Scientist: The target is RNA polymerase sigma-70 factor from Sphingobacterium.

Target sequence: MAKHTLHIDTQLVQALKRGEAEALDALYDKYWEHLLAISYKFLKDKDHAEEVVQEVFISLWRRKDQLQIDNLPNYLATAVKFSTFRFLQSAKRRKEIEEAVYINEFVKADDKIEAKFLKEYVDGLVEELPTKCKLVFRLSRDEQMTNREISEELSISKKAVEWHITNALKAIRKGLKYLKIILF

Starting minibinder: MKYFYYNGKEFSSDELLEIAEYIFKHMKNGKDAVLLFIIRLLKENKDDEDIIDFIVELIEKFLQ

Backbone model:
């Protein structure tokens, strides 16, 4: 059994190296249940385990020219374990990001007051801009118009639109630097 | 790629943009929620000169 399996695997790997996609399908059909069981043992989620197994075979296809495999079952089992580990680490980081989102909902009274003042301060910086600069900035952000659309709407060059947006951002940046120094 | 502190943990600027986008799209009054996010970033990164450039990016992207 094991020697016969290794001869079939050797033939399929050779076909894979020749770019024969049918060989990949055959290897998938042969090993997918075993690899799924390995990944599922750690993930406890069939859909995620299926994704991990699929990625193993995508990686096998990408690396087919570089393969030196003495024992394909062992190679695939090892690959699925490493891919499962990478999935778990990414899921842990995703949870940390989700936690950061939820903490933003716990509003301290001081933070809420400061956020209101920040909004009013930024609005005031925009209101102090030269008239054309203020108009271009509001069209870009409030109306979500492209520089081309603003250029056509106001009959000015796209370069002039870019210049106005750049100057608006410079003014905001300068105002925020001042705010940071004084209040924080 | 730059890194800043939020809630005592360090995040990349790309991760913080992802957080801000989620806050903006999915929380009640997304602009106010992003303003709170900005205040917290300012408080946790007082000594980092690069924080202002990142906050200008947040304002440009979410607050107008």
């Amino acid at each position: 059994m094991a020697k016969h399996t290794l001869h079939i695997d050797t033939q399929l790997v050779q076909a894979l190296k020749r770019g024969e996609a049918e060989a990949l399908d055959a290897l998938y059909d042969k090993y997918w249940e075993h690899l799924l069981a390995i990944s599922y043992k750690f993930l406890k989620d069939k859909d995620h385990a299926e994704e991990v197994v699929q990625e193993v075979f995508i990686s096998l296809w990408r690396r087919k020219d570089q393969l030196q495999i003495d024992n394909l079952p062992n190679y695939l089992a090892t690959a699925v374990k490493f891919s499962t580990f990478r999935f778990l680490q990414s899921a842990k980081r995703r949870k940390e990001i989700e936690e950061a989102v939820y903490i933003n909902e716990f509003v301290k009274a001081d933070d809420k007051i400061e956020a209101k003042f920040l909004k009013e301060y930024v609005d005031g910086l925009v209101e102090e801009l030269p008239t054309k600069c203020k108009l271009v900035f509001r069209l870009s952000r409030d109306e979500q118009m492209t520089n081309r659309e603003i250029s056509e709407e106001l009959s000015i060059s796209k370069k002039a639109v870019e210049w106005h947006i750049t100057n608006a951002l410079k003014a905001i940046r300068k105002g925020l630097k001042y705010l940071k120094i004084i209040l924080f | 790629m730059k890194y800043f502190y939020y809630n005592g943990k360090e995040f990349s600027s790309d991760e913080l943009l992802e957080i801000a986008e989620y806050i903006f799209k999915h929380m009640k009054n997304g602009k106010d929620a992003v303003l709170l996010f900005i205040i917290r970033l300012l408080k946790e990164n007082k000594d980092d000169e690069d924080i202002i450039d990142f906050i200008v990016e947040l304002i440009e992207k979410f607050l107008q």

All structures and binding outcomes here come from computation, not from experiment.

The first trial is E18→Q/L35→K, in the binder's first and second helices. What happens?

Colleague: Predicted affinity decreases. E18 originally forms a salt bridge with target R94, while L35 rests against target L118 and K119. The variant cannot be placed reliably, so the lost charge pair and the lost hydrophobic contact are both only suspects.

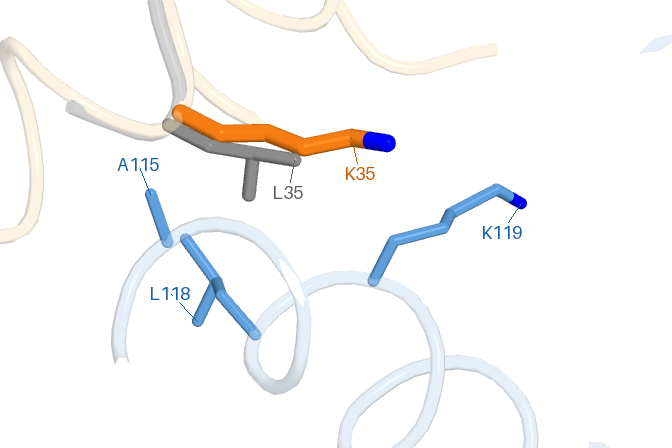
L35→K beside target A115, L118 and K119, with the old side chain gray, the new one orange and target residues blue. The close-ups each come from a single predicted structure, whose polar contacts are dashed; some don't hold up in repeat predictions, and the text doesn't count them.

Scientist: What about I39→R/R40→K, both in the second helix?

Colleague: A predicted loss, with no dependable bound model. I39 normally lies against target D111, E114, A115 and L118, while R40 pairs with target D111 and hydrogen-bonds to the backbone of I103, N104 and F106. Arginine may suit the partly hydrophobic patch poorly, and lysine probably cannot reproduce R40's spread of hydrogen bonds.

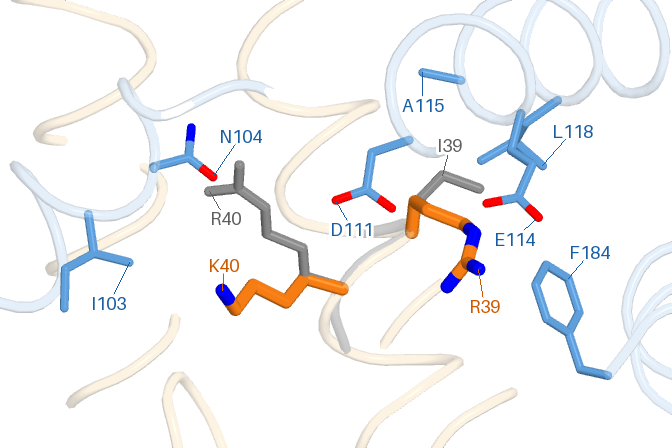
I39→R/R40→K laid onto the earlier pose, near target I103, N104, D111, E114 and L118.

Scientist: And D53→L/E60→R, in the third helix?

Colleague: Predicted affinity decreases here too. D53 and E60 form salt bridges with target R173 and R141, respectively. The new arrangement is uncertain, but removing both acids and adding a positive charge plausibly mismatches this basic surface.

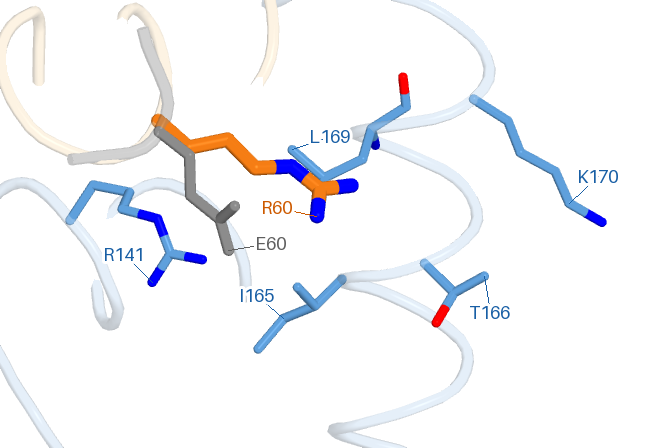
E60→R laid onto the earlier pose, near target R141, L169 and K170.

Scientist: How does I23→H, in the first helix, fare?

Colleague: Predicted affinity is about the same. Isoleucine touches target N104, whereas histidine finds no lasting partner. Binder R40 also loses hydrogen bonds to the target backbone, while L42 gains contact with target K180, perhaps compensating. I23 stays.

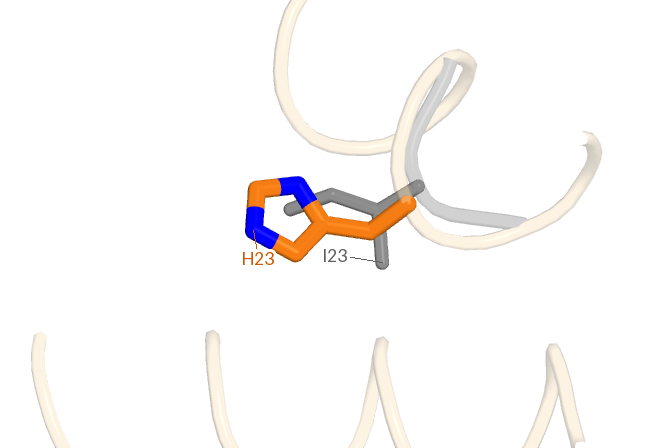
I23→H, with the old binder laid onto the new pose and no target residue close enough to draw.

Scientist: What does F11→L do in the second strand?

Colleague: It leaves predicted affinity essentially unchanged. Leucine gives up the ring's contacts with target R93, I97 and A100, and R93 switches its salt bridge from binder E15 to E18. This region seems able to rearrange, but the substitution is not kept.

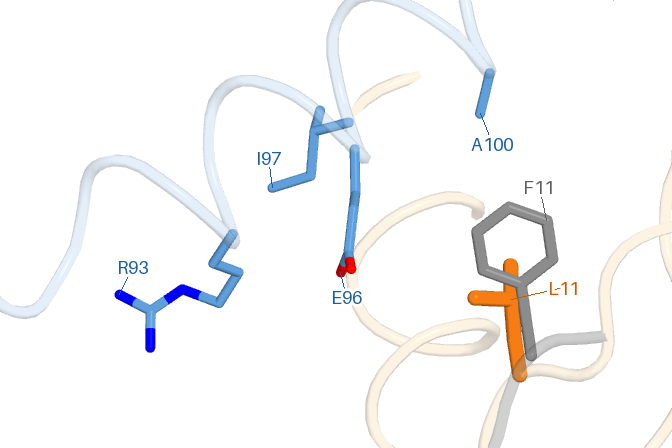
F11→L beside target R93, E96, I97 and A100.

Scientist: Next is I51→K, in the third helix.

Colleague: That brings a predicted loss. I51 leans on target K180, so lysine there could put like charges together. This remains an inference, because the variant has no trustworthy placement.

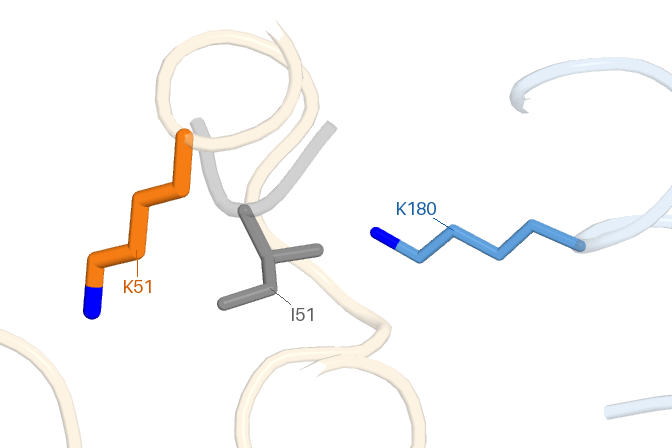
I51→K beside target K180.

Scientist: And Y6→F, in the first strand?

Colleague: Predicted affinity holds steady. The ring still meets target A100, but without its hydroxyl it cannot hydrogen-bond to N104. That bond appears dispensable. The starting sequence remains the best design so far.

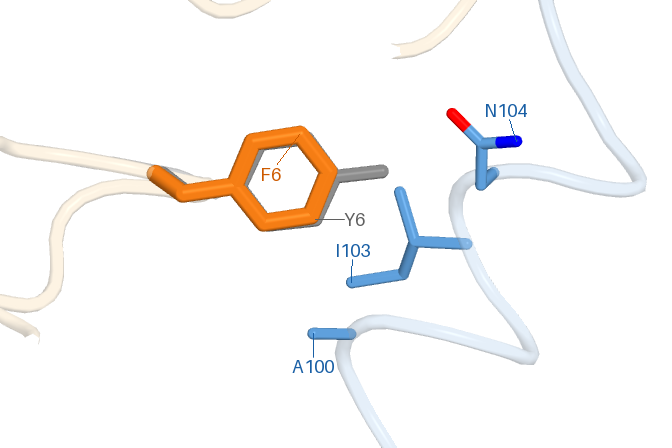
Y6→F beside target A100, I103 and N104.

Scientist: What comes of L36→I/I52→L, in the second and third helices?

Colleague: Predicted affinity increases, and both are carried forward. Position 36 keeps target V107 but lets go of D111, K112 and A115. Position 52 adds target R173 to L176, K177 and K180, and binder L35 gains target A115. Moving a side chain's branch point may improve the fit without changing its size, though neither substitution can be credited alone.

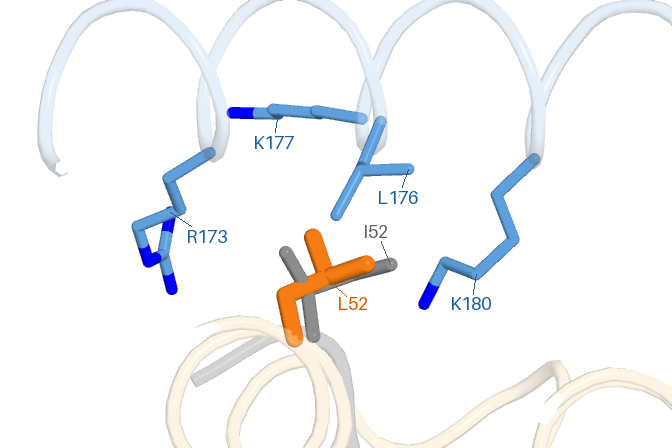
I52→L among target R173, L176, K177 and K180.

Scientist: On that design, what does I55→V do in the third helix?

Colleague: There is no appreciable predicted change. The smaller valine still reaches target L176, which may be all this position needs. Binder D48 loses a backbone hydrogen bond with target K180. I55 is retained.

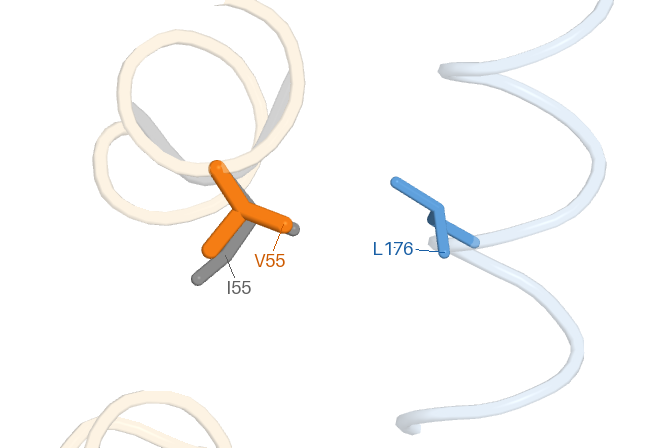
I55→V beside target L176.

Scientist: How about R40→K/L52→I?

Colleague: The pair gives a predicted loss. Lysine only grazes the site where arginine bonds to target D111 and the backbone of I103 and F106. Isoleucine at 52 keeps leucine's neighbors. The contacts therefore point toward position 40, although this trial does not separate the two.

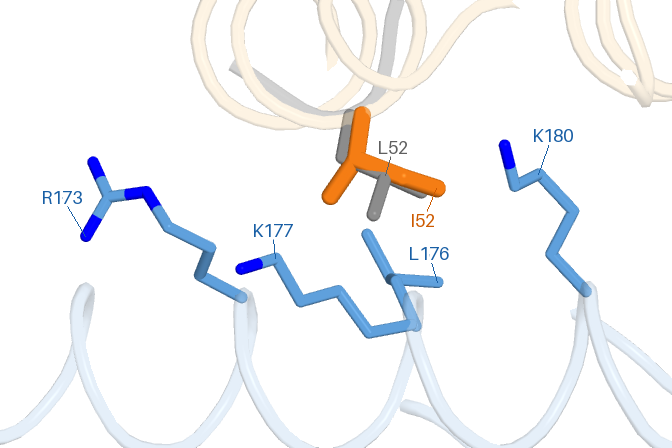
L52→I among target R173, L176, K177 and K180.

Scientist: And E60→D, toward the end of the third helix?

Colleague: A predicted gain, making this the best design so far. Aspartate keeps the salt bridge to target R141 and the contact with L169, while binder Q64 picks up target F137. The shorter acid may seat this end better, but the contacts explain little of the difference.

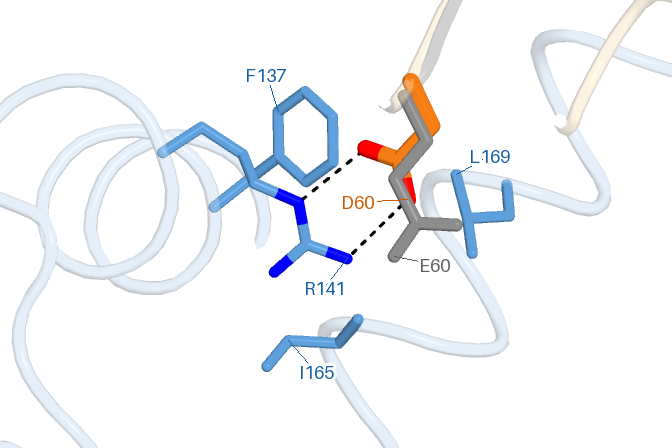
E60→D beside target F137, R141, I165 and L169.

Scientist: Then comes N7→D/D60→E, pairing a loop substitution with a reversal.

Colleague: Predicted affinity decreases. Position 7 still touches target I103, and position 60 still meets target R141 and L169, so the contacts offer no clear cause. The result fits the preceding preference for aspartate at 60, but the new charge at 7 could also matter.

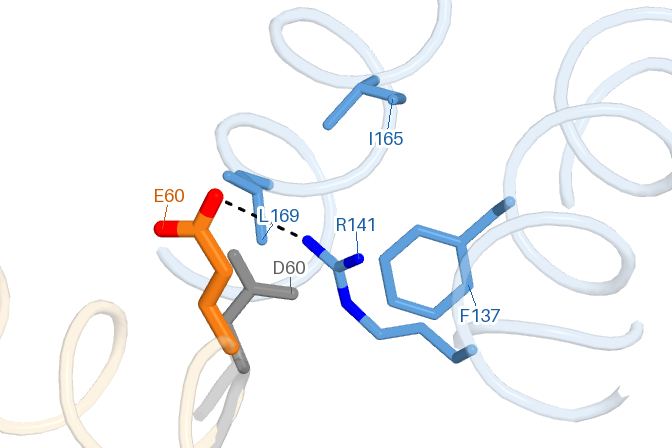
D60→E beside target F137, R141, I165 and L169.

Scientist: What happens with L52→P?

Colleague: It produces a predicted loss. Leucine spans target R173, L176, K177 and K180, whereas proline reaches only K177. Proline also lacks the backbone NH used in helical hydrogen bonding, so it may disturb the third helix. L52 stays.

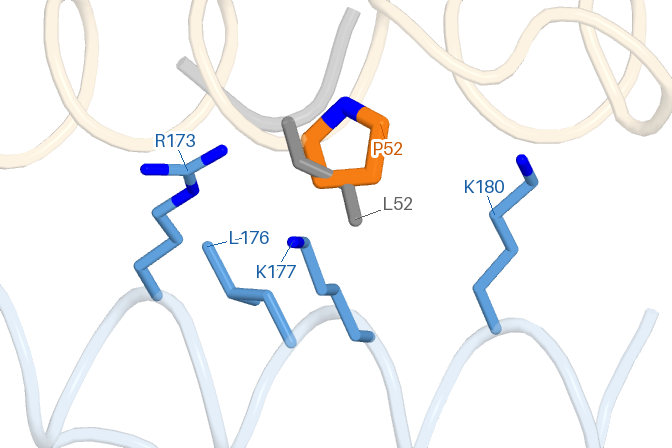
L52→P among target R173, L176, K177 and K180.

Scientist: And D32→E, in the second helix?

Colleague: Predicted affinity increases, and E32 is kept. Aspartate has no consistent partner, but glutamate lies against target K112, probably thanks to its extra methylene. Shifts elsewhere may contribute: binder I36 gains target D111 and binder K46 gains target F184, although binder K43 loses its salt bridge to D111.

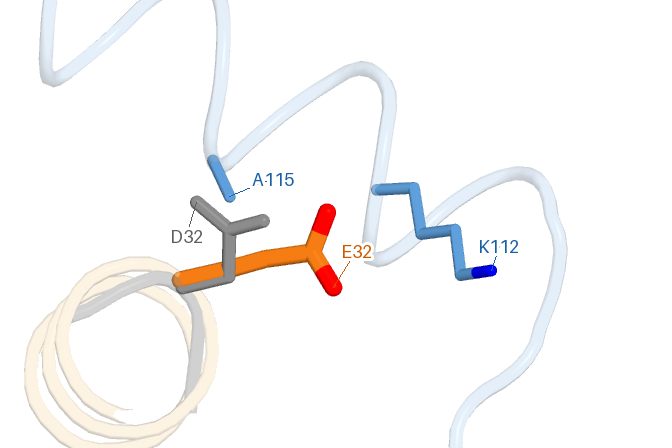
D32→E beside target K112 and A115.

Scientist: What about S12→T/I39→V, in the second strand and second helix?

Colleague: Predicted affinity stays level, and neither is adopted. Serine only brushes target R93, and threonine makes no stable contact. Valine preserves the contacts with target E114 and L118, suggesting that a smaller hydrophobic residue suffices at 39.

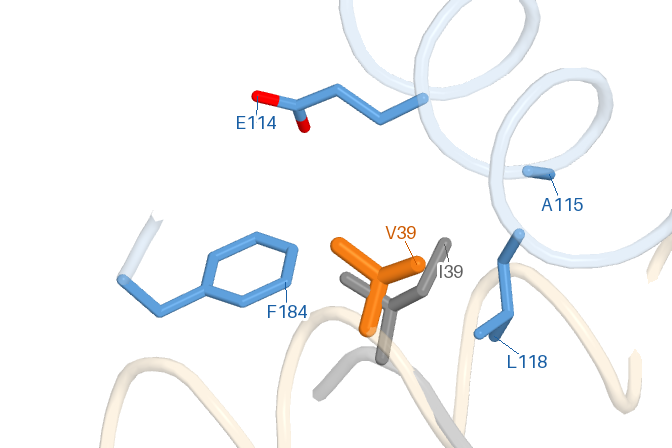
I39→V beside target E114, A115, L118 and F184.

Scientist: How does E49→D fare, early in the third helix?

Colleague: The prediction is much the same. Aspartate keeps the backbone hydrogen bond with target R173 and the salt bridge to K180, and adds one to K177. Binder I55 loses target L176, however, and exposed charge pairs often contribute little. E49 remains.

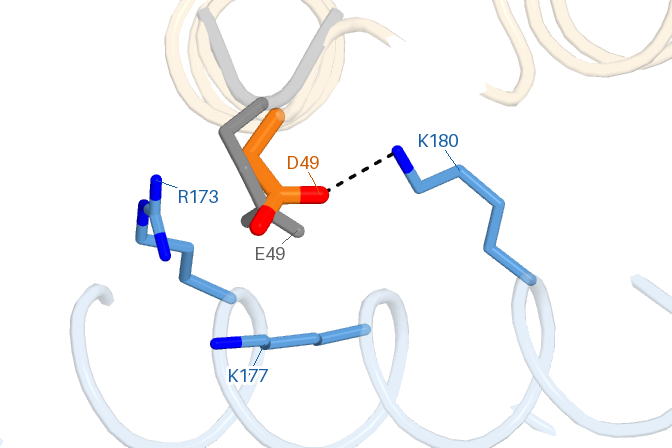
E49→D beside target R173, K177 and K180.

Scientist: And Y22→L/Q64→F, in the first helix and at the C-terminus?

Colleague: Together they give a predicted gain and become part of the best design so far. Leucine maintains tyrosine's contact with target V101, while binder I19 and I23 gain target A100 and V101, respectively. Phenylalanine keeps glutamine's target neighbors F137 and R141 and also reaches V122, V126 and I172. Covering that hydrophobic patch is a plausible cause, though its effect is not isolated.

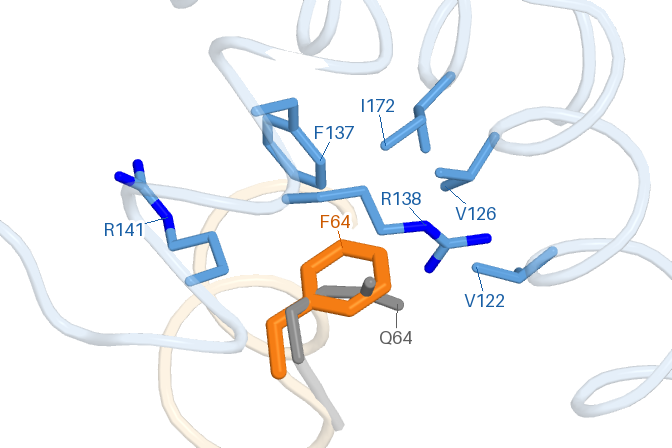
Q64→F among target V122, V126, F137, R141 and I172.

Scientist: What does E49→D do in this new background?

Colleague: Predicted affinity is again about unchanged, so E49 stays. The extra salt bridge to target K177 reappears, this time with no contact lost elsewhere, which suggests that it simply adds little.

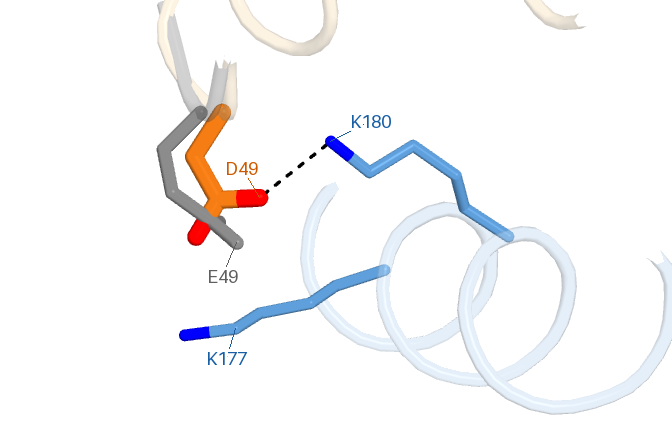
E49→D beside target K177 and K180.

Scientist: Which design is best overall?

Colleague: The one carrying Y22→L/D32→E/L36→I/I52→L/E60→D/Q64→F, a large predicted gain over the start, with a confidently modelled interface.

Final sequence: MKYFYYNGKEFSSDELLEIAELIFKHMKNGKEAVLIFIIRLLKENKDDEDILDFIVELIDKFLF

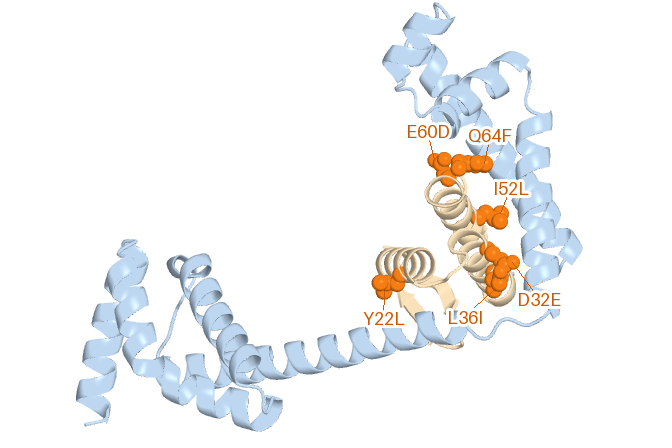
The final complex, with the target pale blue, the binder pale orange and side chains that differ from the start as orange spheres.

Scientist: So what does this target want from a binder?

Colleague: The predictions favor hydrophobic contact along all three binder helices, bordered by matching charges. In the first helix, I19, L22 and I23 cover the target around V101. In the second, L35, I38 and I39 gather around target L118, with I36 against target V107. In the third, L52, I55 and I59 meet target L176, and beyond it an aromatic residue at 64 covers target V122, V126, F137 and I172. The choices at 22, 36, 52 and 64 earn their predicted gains in pairs.

Among polar residues, the models favor arginine at 40 for target D111 and the nearby backbone, with acids at 18, 53 and 60 facing target R94, R173 and R141. Single substitutions show that length matters: the longer glutamate is preferred at 32, and the shorter aspartate at 60.

The predictions argue against proline at 52 and lysine at 51. On paired evidence, they also discourage positive charges at 35, 39 and 60, and lysine at 40. Trimming 39 or 55 to valine, or adding a salt bridge from 49, offers no clear predicted benefit.